# Designing a nanobody against an Acinetobacter CdiI protein

The target was a CdiI immunity protein domain-containing protein from Acinetobacter: MNNDQVPTISEWGEIDKFDYDLQYAFDKYIDKSIDDMVEMLRSSLMERAFELQYMPDKVFNYYILGLKNILK

The starting nanobody, numbered sequentially rather than by an antibody scheme: DVQLVESGGGLVQPGGSLRLSCAASGDTSGILGVGWYRQAPGKQRELVATILADGGTNYADSVKGRFTISRDNAKNTVYLQMNSLRPEDTAVYYCNALVLVGGSGLIFYWGQGTLVTVSS

Predicted structure:
Amino acid sequence: MNNDQVPTISEWGEIDKFDYDLQYAFDKYIDKSIDDMVEMLRSSLMERAFELQYMPDKVFNYYILGLKNILK
Amino acid sequence: DVQLVESGGGLVQPGGSLRLSCAASGDTSGILGVGWYRQAPGKQRELVATILADGGTNYADSVKGRFTISRDNAKNTVYLQMNSLRPEDTAVYYCNALVLVGGSGLIFYWGQGTLVTVSS
């Protein structure tokens, strides 16, 4: 995956139909860039943070690596 | 761990002002953002204002134009300046920090809360 691109459907992987939290995160974030995520975090800090933790490791790490840039 | 210490709450008349402080100590290098939340009796906790590590801010519609969030990085302290206070602003105010730990973990830390009472 290129770190400059949003995670693809394949990087999200197969979504277990009984994993409602993962399905919710997928639906909400499948098309969101790092810049989008920063805006979303700013508007609702707690809820966005919980949603990040539902994501598959590859997708979570994509967003976390991007978010580290705001710490510079 | 991060510790948050809040101060500045109190009793004030409508139209008055208060400044809340949220001083952070400990391992503060991973703080992605700080938010002020409030909870009035019988109501759900609500976000009031947020400041992220990049300096970006956001406000609840109910406080826009009256409240200002700011940060003093040298003191690791986030402030909430509350002007033109109204009785509906009466609540316990909490600061919270979202912290990136270990490069891949997210943890919230909360202050103890400080009571703001706006009474005519």
């Amino acid at each position: 995956m290129n770190n400059d691109q949003v995670p693809t459907i394949s990087e999200w992987g197969e979504i277990d139909k009984f994993d409602y939290d993962l399905q919710y995160a997928f639906d909400k974030y499948i098309d969101k860039s790092i810049d989008d995520m920063v805006e979303m975090l700013r508007s609702s800090l707690m809820e966005r943070a919980f949603e990040l933790q539902y994501m598959p490791d590859k997708v979570f790490n994509y967003y976390i690596l991007g978010l580290k840039n705001i710490l510079k | 761990d991060v510790q948050l210490v809040e101060s500045g709450g109190g009793l004030v008349q409508p139209g008055g002002s208060l400044r809340l402080s949220c001083a952070a100590s400990g391992d503060t290098s991973g703080i992605l953002g700080v938010g002020w939340y409030r909870q009035a009796p019988g109501k759900q906790r609500e976000l009031v204002a947020t400041i992220l590590a990049d300096g970006g801010t956001n406000y609840a519609d109910s406080v826009k134009g009256r409240f200002t969030i700011s940060r003093d990085n040298a003191k690791n302290t986030v402030y909430l300046q509350m002007n033109s206070l109204r009785p509906e602003d009466t609540a316990v105010y909490y600061c919270n920090a979202l912290v990136l730990v270990g490069g891949s973990g997210l943890i919230f830390y909360w202050g103890q809360g400080t009571l703001v009472t706006v009474s005519s």

None of these binders was made or tested, and every structure and binding effect here is a prediction.

1. The first design changed the binder's isoleucine 31 to arginine in CDR1, and leucine 52 to asparagine and aspartate 54 to proline in CDR2. Ile31 had grazed target Leu71, Leu52 had rested on Arg42, and Asp54 had formed a salt bridge with Arg42 while touching Ile70. The prediction suggested poorer binding than the starting design's. Asn52 only brushed the target and Pro54 lost the salt bridge, either of which could have contributed.

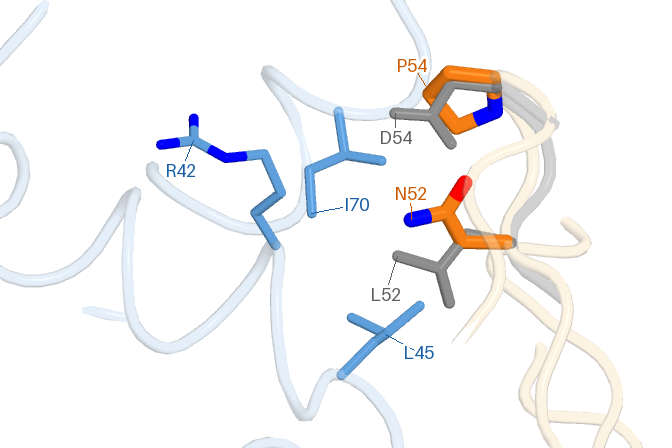
Leucine 52 to asparagine and aspartate 54 to proline near target Arg42, Leu45 and Ile70, with old side chains in gray (overlaid on the new pose), new ones in orange and target residues in blue. Each close-up shows one of several predicted models, with close polar atoms joined by dashes; the text goes by what most predictions agree on, which may be fewer bonds.

2. Next came leucine 32 to isoleucine, threonine 50 to tryptophan and, in CDR3, phenylalanine 108 to leucine. Binder Leu32 had touched target Ile70 and Leu71, Thr50 had hydrogen-bonded to the Arg42 backbone, and Phe108 had covered Leu45, Met46 and Ala49. Predicted binding dropped sharply. No reliable pose emerged; the bulky tryptophan may not have fitted, but its effect was not isolated.

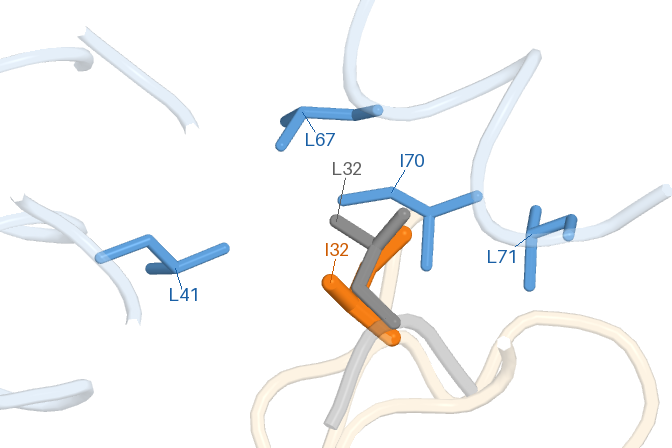
Leucine 32 to isoleucine, with target Leu67, Ile70 and Leu71.

3. The binder's leucine 52, which lay against target Arg42, was changed to serine alone. The predicted advantage went to the starting design, still the best so far. Serine merely skimmed target Leu45 and Ile70, and was probably too small and polar to replace leucine along the greasy stem of the arginine.

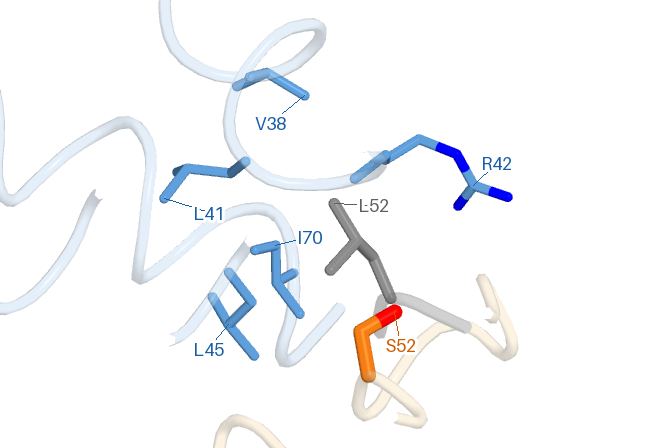
Leucine 52 to serine, with target Arg42, Leu45 and Ile70.

4. Another substitution at that Arg42 contact, leucine 52 to phenylalanine, produced looser modelled binding than the best design so far. The ring reached target Leu41, Arg42, Leu45 and Ile70, so the contacts alone did not explain the result. Together with serine, it suggested that leucine's particular size and shape mattered.

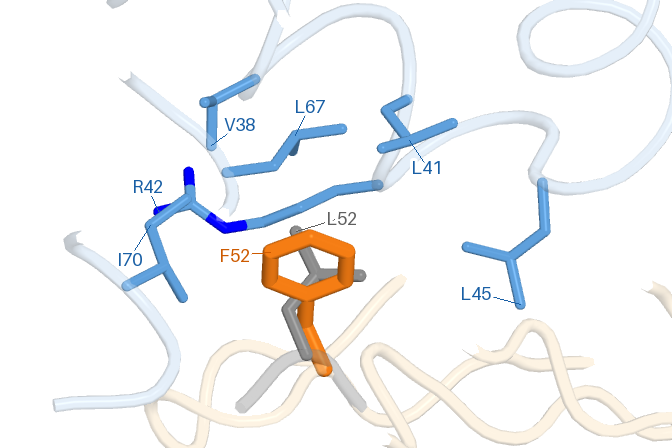
Leucine 52 to phenylalanine, with target Leu41, Arg42, Leu45 and Ile70.

5. The same binder residue beside target Arg42 was changed again, leucine 52 to aspartate. Predicted binding trailed far behind the best design so far, and the binder could not be placed with confidence. Although aspartate can pair with arginine, here it probably put a charge among hydrophobic side chains.

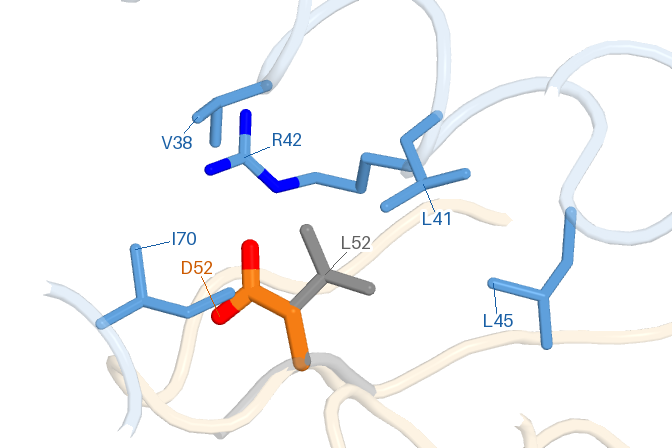
Leucine 52 to aspartate, overlaid on the earlier pose near target Leu41, Arg42 and Leu45.

6. This design combined valine 34 to proline in CDR1 with leucine 52 to isoleucine and threonine 57 to proline in CDR2. Binder Val34 had brushed target Leu45, while Leu52 had leaned on Arg42 and Thr57 had just reached it. The calculation suggested much poorer binding, with no dependable pose. Proline lacks a backbone NH, so two of them may have disturbed the strands supporting the loops.

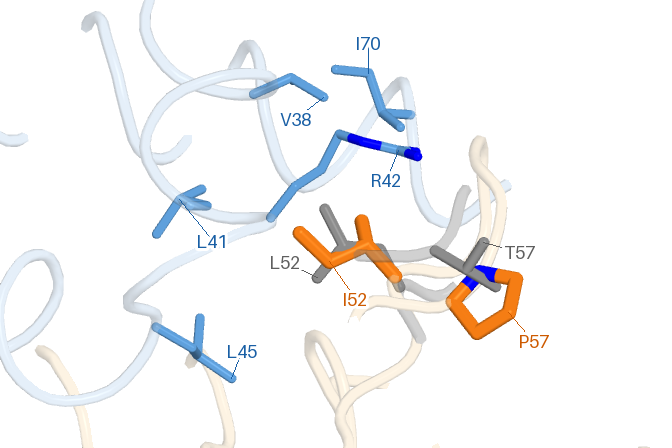
Leucine 52 to isoleucine and threonine 57 to proline, with target Arg42, Leu45 and Ile70.

7. Leucine 52 to isoleucine returned, alongside aspartate 54 to arginine and glycine 56 to alanine. All three binder residues had met target Arg42, through packing, a salt bridge and a faint touch respectively. Predicted binding went down, and the pose was uncertain. Replacing the acid with a positive charge near Arg42 was one plausible cause.

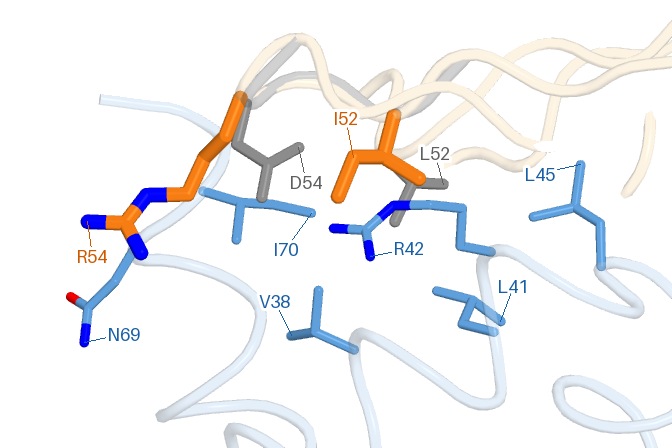
Aspartate 54 to arginine and leucine 52 to isoleucine, overlaid on the earlier pose near target Arg42 and Ile70.

8. In CDR3, phenylalanine 108 to isoleucine replaced the ring that covered target Leu45, Met46 and Ala49. The predicted comparison was about a tie, and the starting design was kept. Ile108 held only Met46, while binder Leu52 picked up target Leu41 and binder Leu100 reached Leu71. An aromatic ring was apparently not essential here.

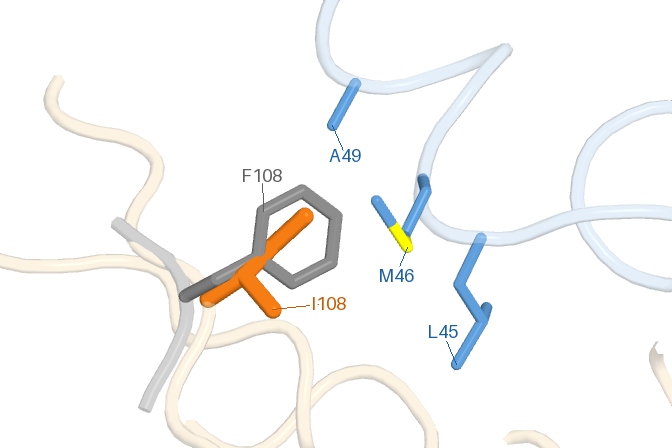
Phenylalanine 108 to isoleucine, with target Leu45, Met46 and Ala49.

9. Phenylalanine 108 to isoleucine was then joined by leucine 52 to aspartate and glycine 56 to glutamine, altering the binder's contact with target Met46 and two with Arg42. Modelled binding was far looser than for the best design so far, with no trustworthy pose. Asp52 had done much the same alone, making it the likeliest cause.

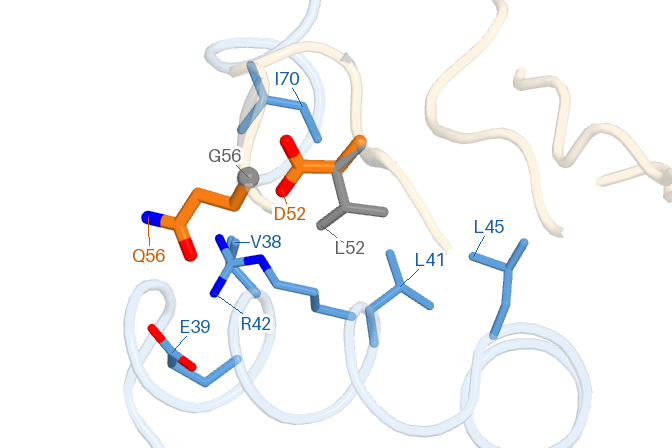
Leucine 52 to aspartate and glycine 56 to glutamine, overlaid on the earlier pose near target Glu39, Arg42 and Leu45.

10. Alanine 53 to proline changed a CDR2 residue that sat against target Ile70 and Leu71. Predicted binding surpassed the starting design's, making this the best design so far. Pro53 rested on Leu71, the binder's framework Leu47 gained Met46 and its Leu100 gained Phe60, though some other contacts lapsed. Proline may have stiffened the loop in a shape that suited the target.

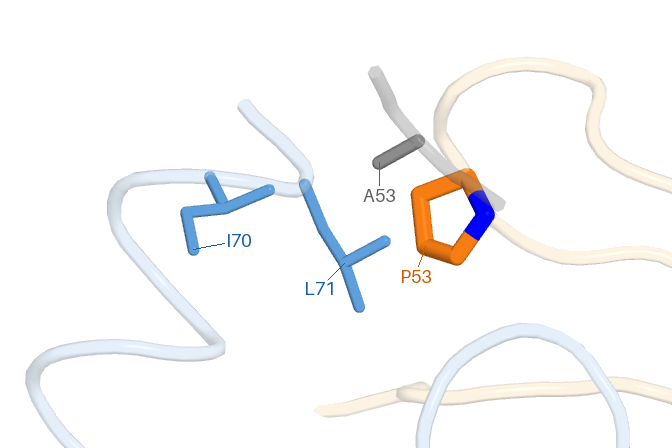
Alanine 53 to proline, with target Ile70 and Leu71.

11. With Pro53 in place, aspartate 54 to asparagine altered the binder residue that paired with target Arg42 and now touched Leu71. The prediction suggested much poorer binding and gave no convincing pose. Asparagine is nearly the same size as aspartate but neutral, so the negative charge was probably what mattered.

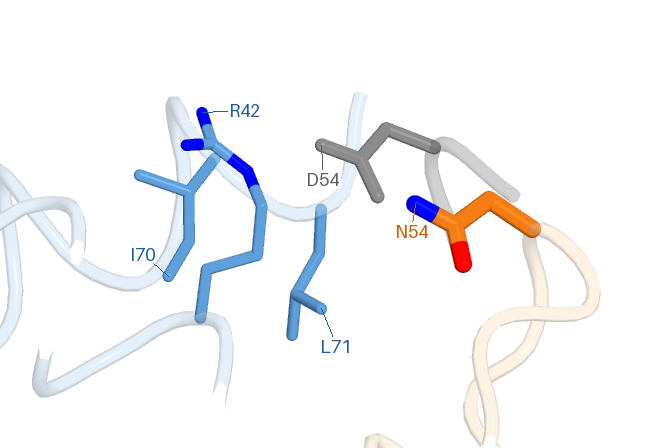
Aspartate 54 to asparagine, with target Arg42, Ile70 and Leu71.

12. This design made leucine 52 to threonine, proline 53 to alanine and, in CDR3, serine 104 to arginine. Binder Leu52 had touched target Arg42, Leu45 and Leu71, Pro53 had touched Leu71, and Ser104 had grazed Gln53 and Phe60. Predicted binding fell below the best design so far. The pose shifted, with Thr52 hydrogen-bonding to Arg42 and Arg104 forming a salt bridge with target Asp57. Losing the leucine and proline may have outweighed these new bonds.

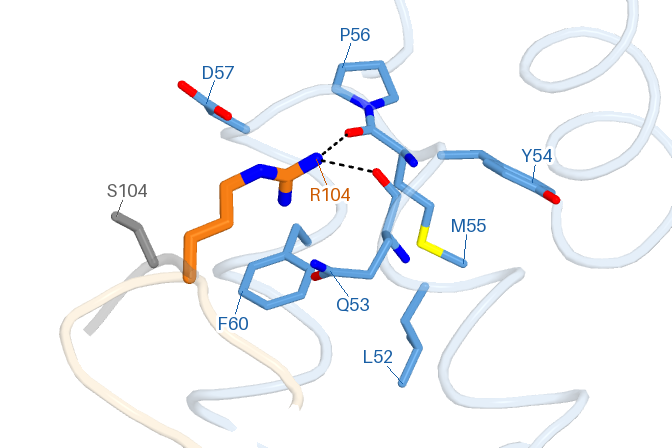
Serine 104 to arginine, with target Gln53, Met55, Asp57 and Phe60.

13. Aspartate 54 to tyrosine came with two CDR3 substitutions, leucine 98 to tyrosine and glycine 105 to asparagine. Binder Asp54 had paired with target Arg42, Leu98 had nestled against Leu45, Met46 and Ala49, and Gly105 had skimmed Gln53 and Phe60. The best design so far held a large predicted advantage, and the variant found no reliable pose. Losing the acid could have been enough, though Tyr98 may also have crowded the helix.

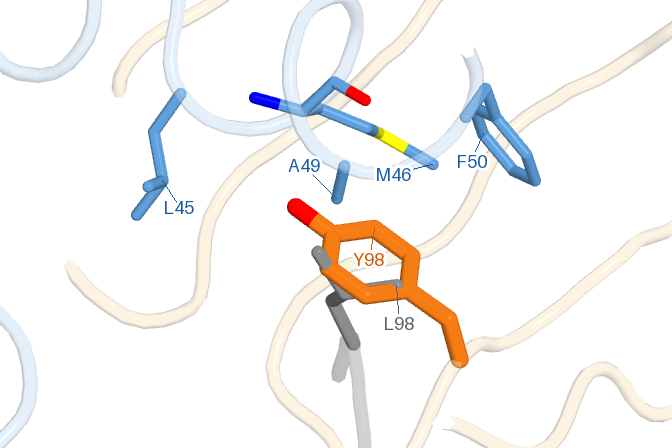
Leucine 98 to tyrosine, with target Leu45, Met46 and Ala49.

14. In CDR1, glycine 33 to alanine added a methyl group where the binder had hardly reached target Met46. It produced tighter modelled binding and became the best design so far. Ala33 pressed against Met46, while binder Leu98 lost that contact. The methyl probably filled a small gap, and may have steadied the backbone too.

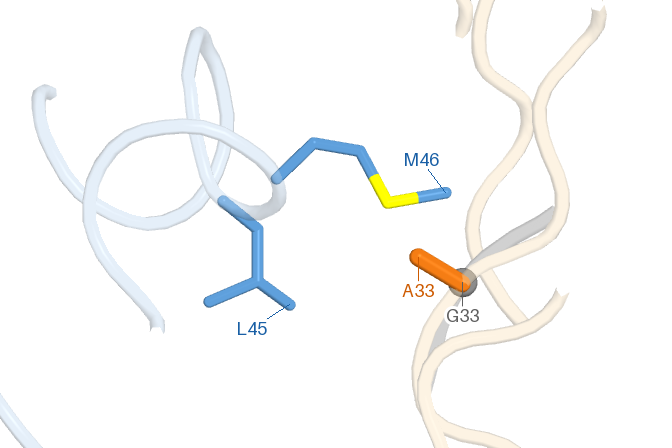
Glycine 33 to alanine, with target Leu45 and Met46.

15. On the Ala33 and Pro53 background came valine 34 to isoleucine, leucine 106 to asparagine and phenylalanine 108 to tyrosine. Binder Val34 had brushed target Met46, and Phe108 had covered Met46 and Ala49. Binder Leu106 had sat among the target's Ala49, Leu52, Gln53, Phe60 and Ile64, its backbone hydrogen-bonding to Gln53. Predicted binding trailed the best design so far. Asn106 made no lasting contact, and Ile34 and Tyr108 only light ones. Vacating the hydrophobic site around position 106 was a likely contributor.

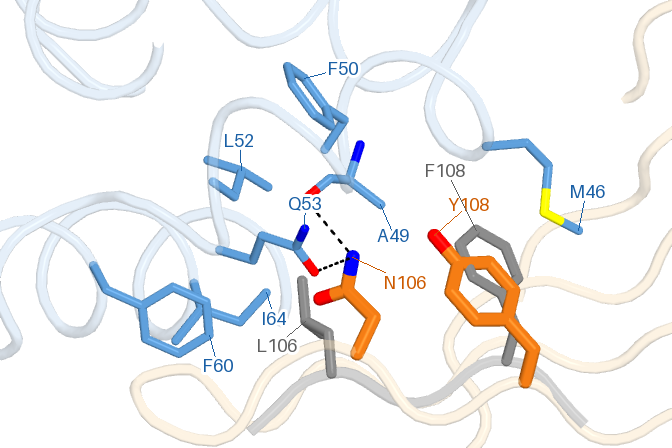
Leucine 106 to asparagine and phenylalanine 108 to tyrosine, with target Met46, Ala49, Leu52, Phe60 and Ile64.

16. Threonine 28 to isoleucine in CDR1 was combined with serine 104 to arginine and glycine 105 to serine. Binder Thr28 had made no consistent contact, Ser104 had grazed target Phe60, and Gly105 had grazed Gln53 and Phe60. The calculation suggested better binding, and all three were carried forward. Arg104 formed a salt bridge with target Asp57, hydrogen-bonded to the backbones of Gln53 and Met55, and lay on Phe60. Ile28 and Ser105 added no firm contacts, so the arginine was a plausible source of the gain, though it was never tried alone.

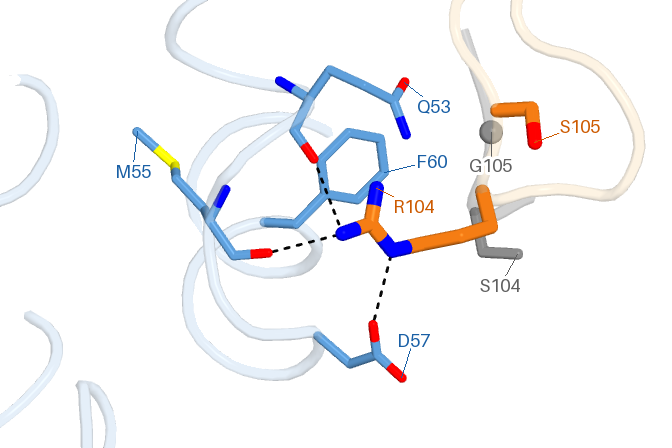
Serine 104 to arginine and glycine 105 to serine, with target Gln53, Met55, Asp57 and Phe60.

17. Leucine 100 to arginine changed a CDR3 residue that lay against target Phe60 and Lys68. Predicted binding fell steeply from the best design so far. Arg100 touched Ile64 instead, the pose shifted, and binder Ala33, Leu47 and Thr50 all left target Met46. A positive charge probably sat badly on a hydrophobic surface bordered by lysine.

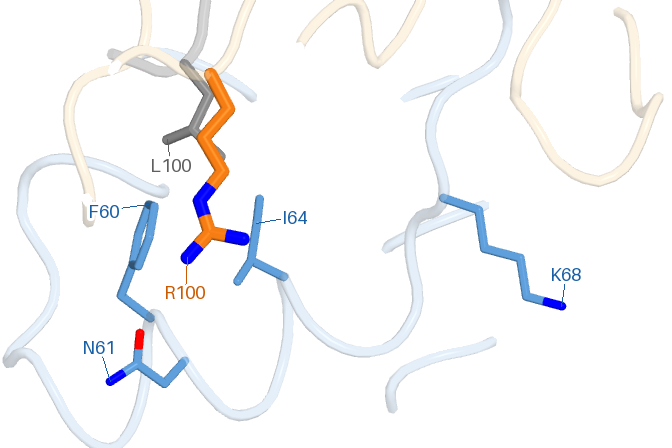
Leucine 100 to arginine, with target Phe60, Ile64 and Lys68.

18. Threonine 50 to alanine trimmed a CDR2 side chain that by now rested on target Met46. The predicted advantage went to the best design so far by a wide margin. Ala50 only brushed target Leu45, the pose moved, and binder Ala33 and Leu47 lost Met46 too. Threonine seemed to complete a cradle for the methionine that helped set the binder's position.

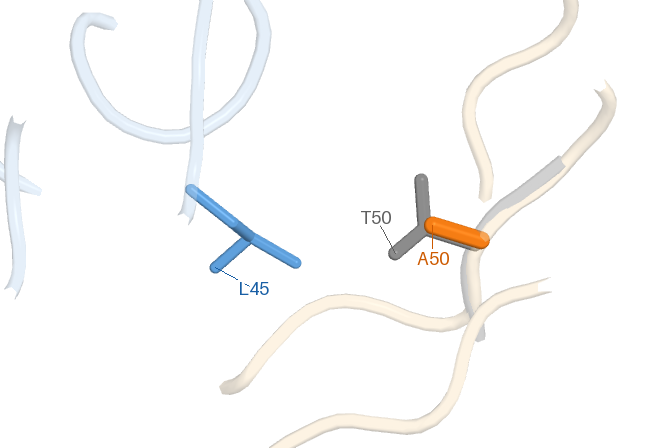
Threonine 50 to alanine, with the old binder overlaid on the new pose near target Leu45.

Design 16 was the best overall, with a confidently modelled interface and far better predicted binding than the start. It carried threonine 28 to isoleucine, glycine 33 to alanine, alanine 53 to proline, serine 104 to arginine and glycine 105 to serine.

Its sequence: DVQLVESGGGLVQPGGSLRLSCAASGDISGILAVGWYRQAPGKQRELVATILPDGGTNYADSVKGRFTISRDNAKNTVYLQMNSLRPEDTAVYYCNALVLVGGRSLIFYWGQGTLVTVSS

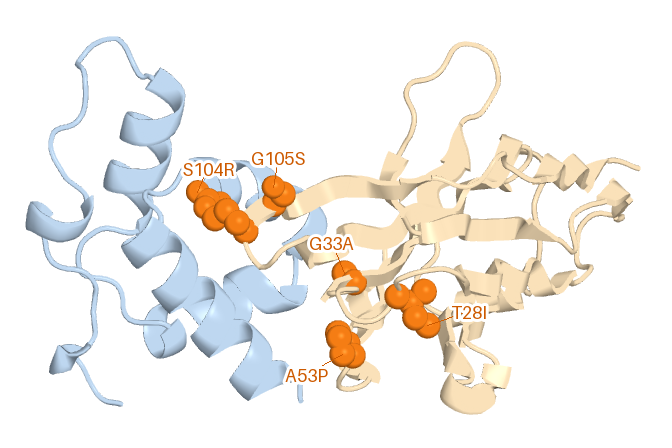
The final complex, with the target in pale blue, the binder in pale orange and the side chains that differ from the start as orange spheres.

The predictions favored a closely fitted hydrophobic surface with a salt bridge on either side. Target Met46 was best surrounded by the binder's Ala33, Leu47, Thr50 and residue 108, where phenylalanine or isoleucine served. Binder leucines 98, 100 and 106 covered the helical face formed by target Leu45, Ala49, Leu52, Phe60 and Ile64. In CDR2, the models preferred leucine at 52 and proline at 53 against target Leu71, with aspartate at 54 to pair with target Arg42. Across the interface, binder Arg104 complemented target Asp57, although its benefit appeared only in combination.

The predictions argued against removing the charge at binder position 54, putting a charge at 52 or 100, or shrinking Thr50. Polar or aromatic replacements at 52 fared poorly, as did the design with a polar residue at 106. On this target, the models favored a side chain that fitted its site over one that simply touched more residues.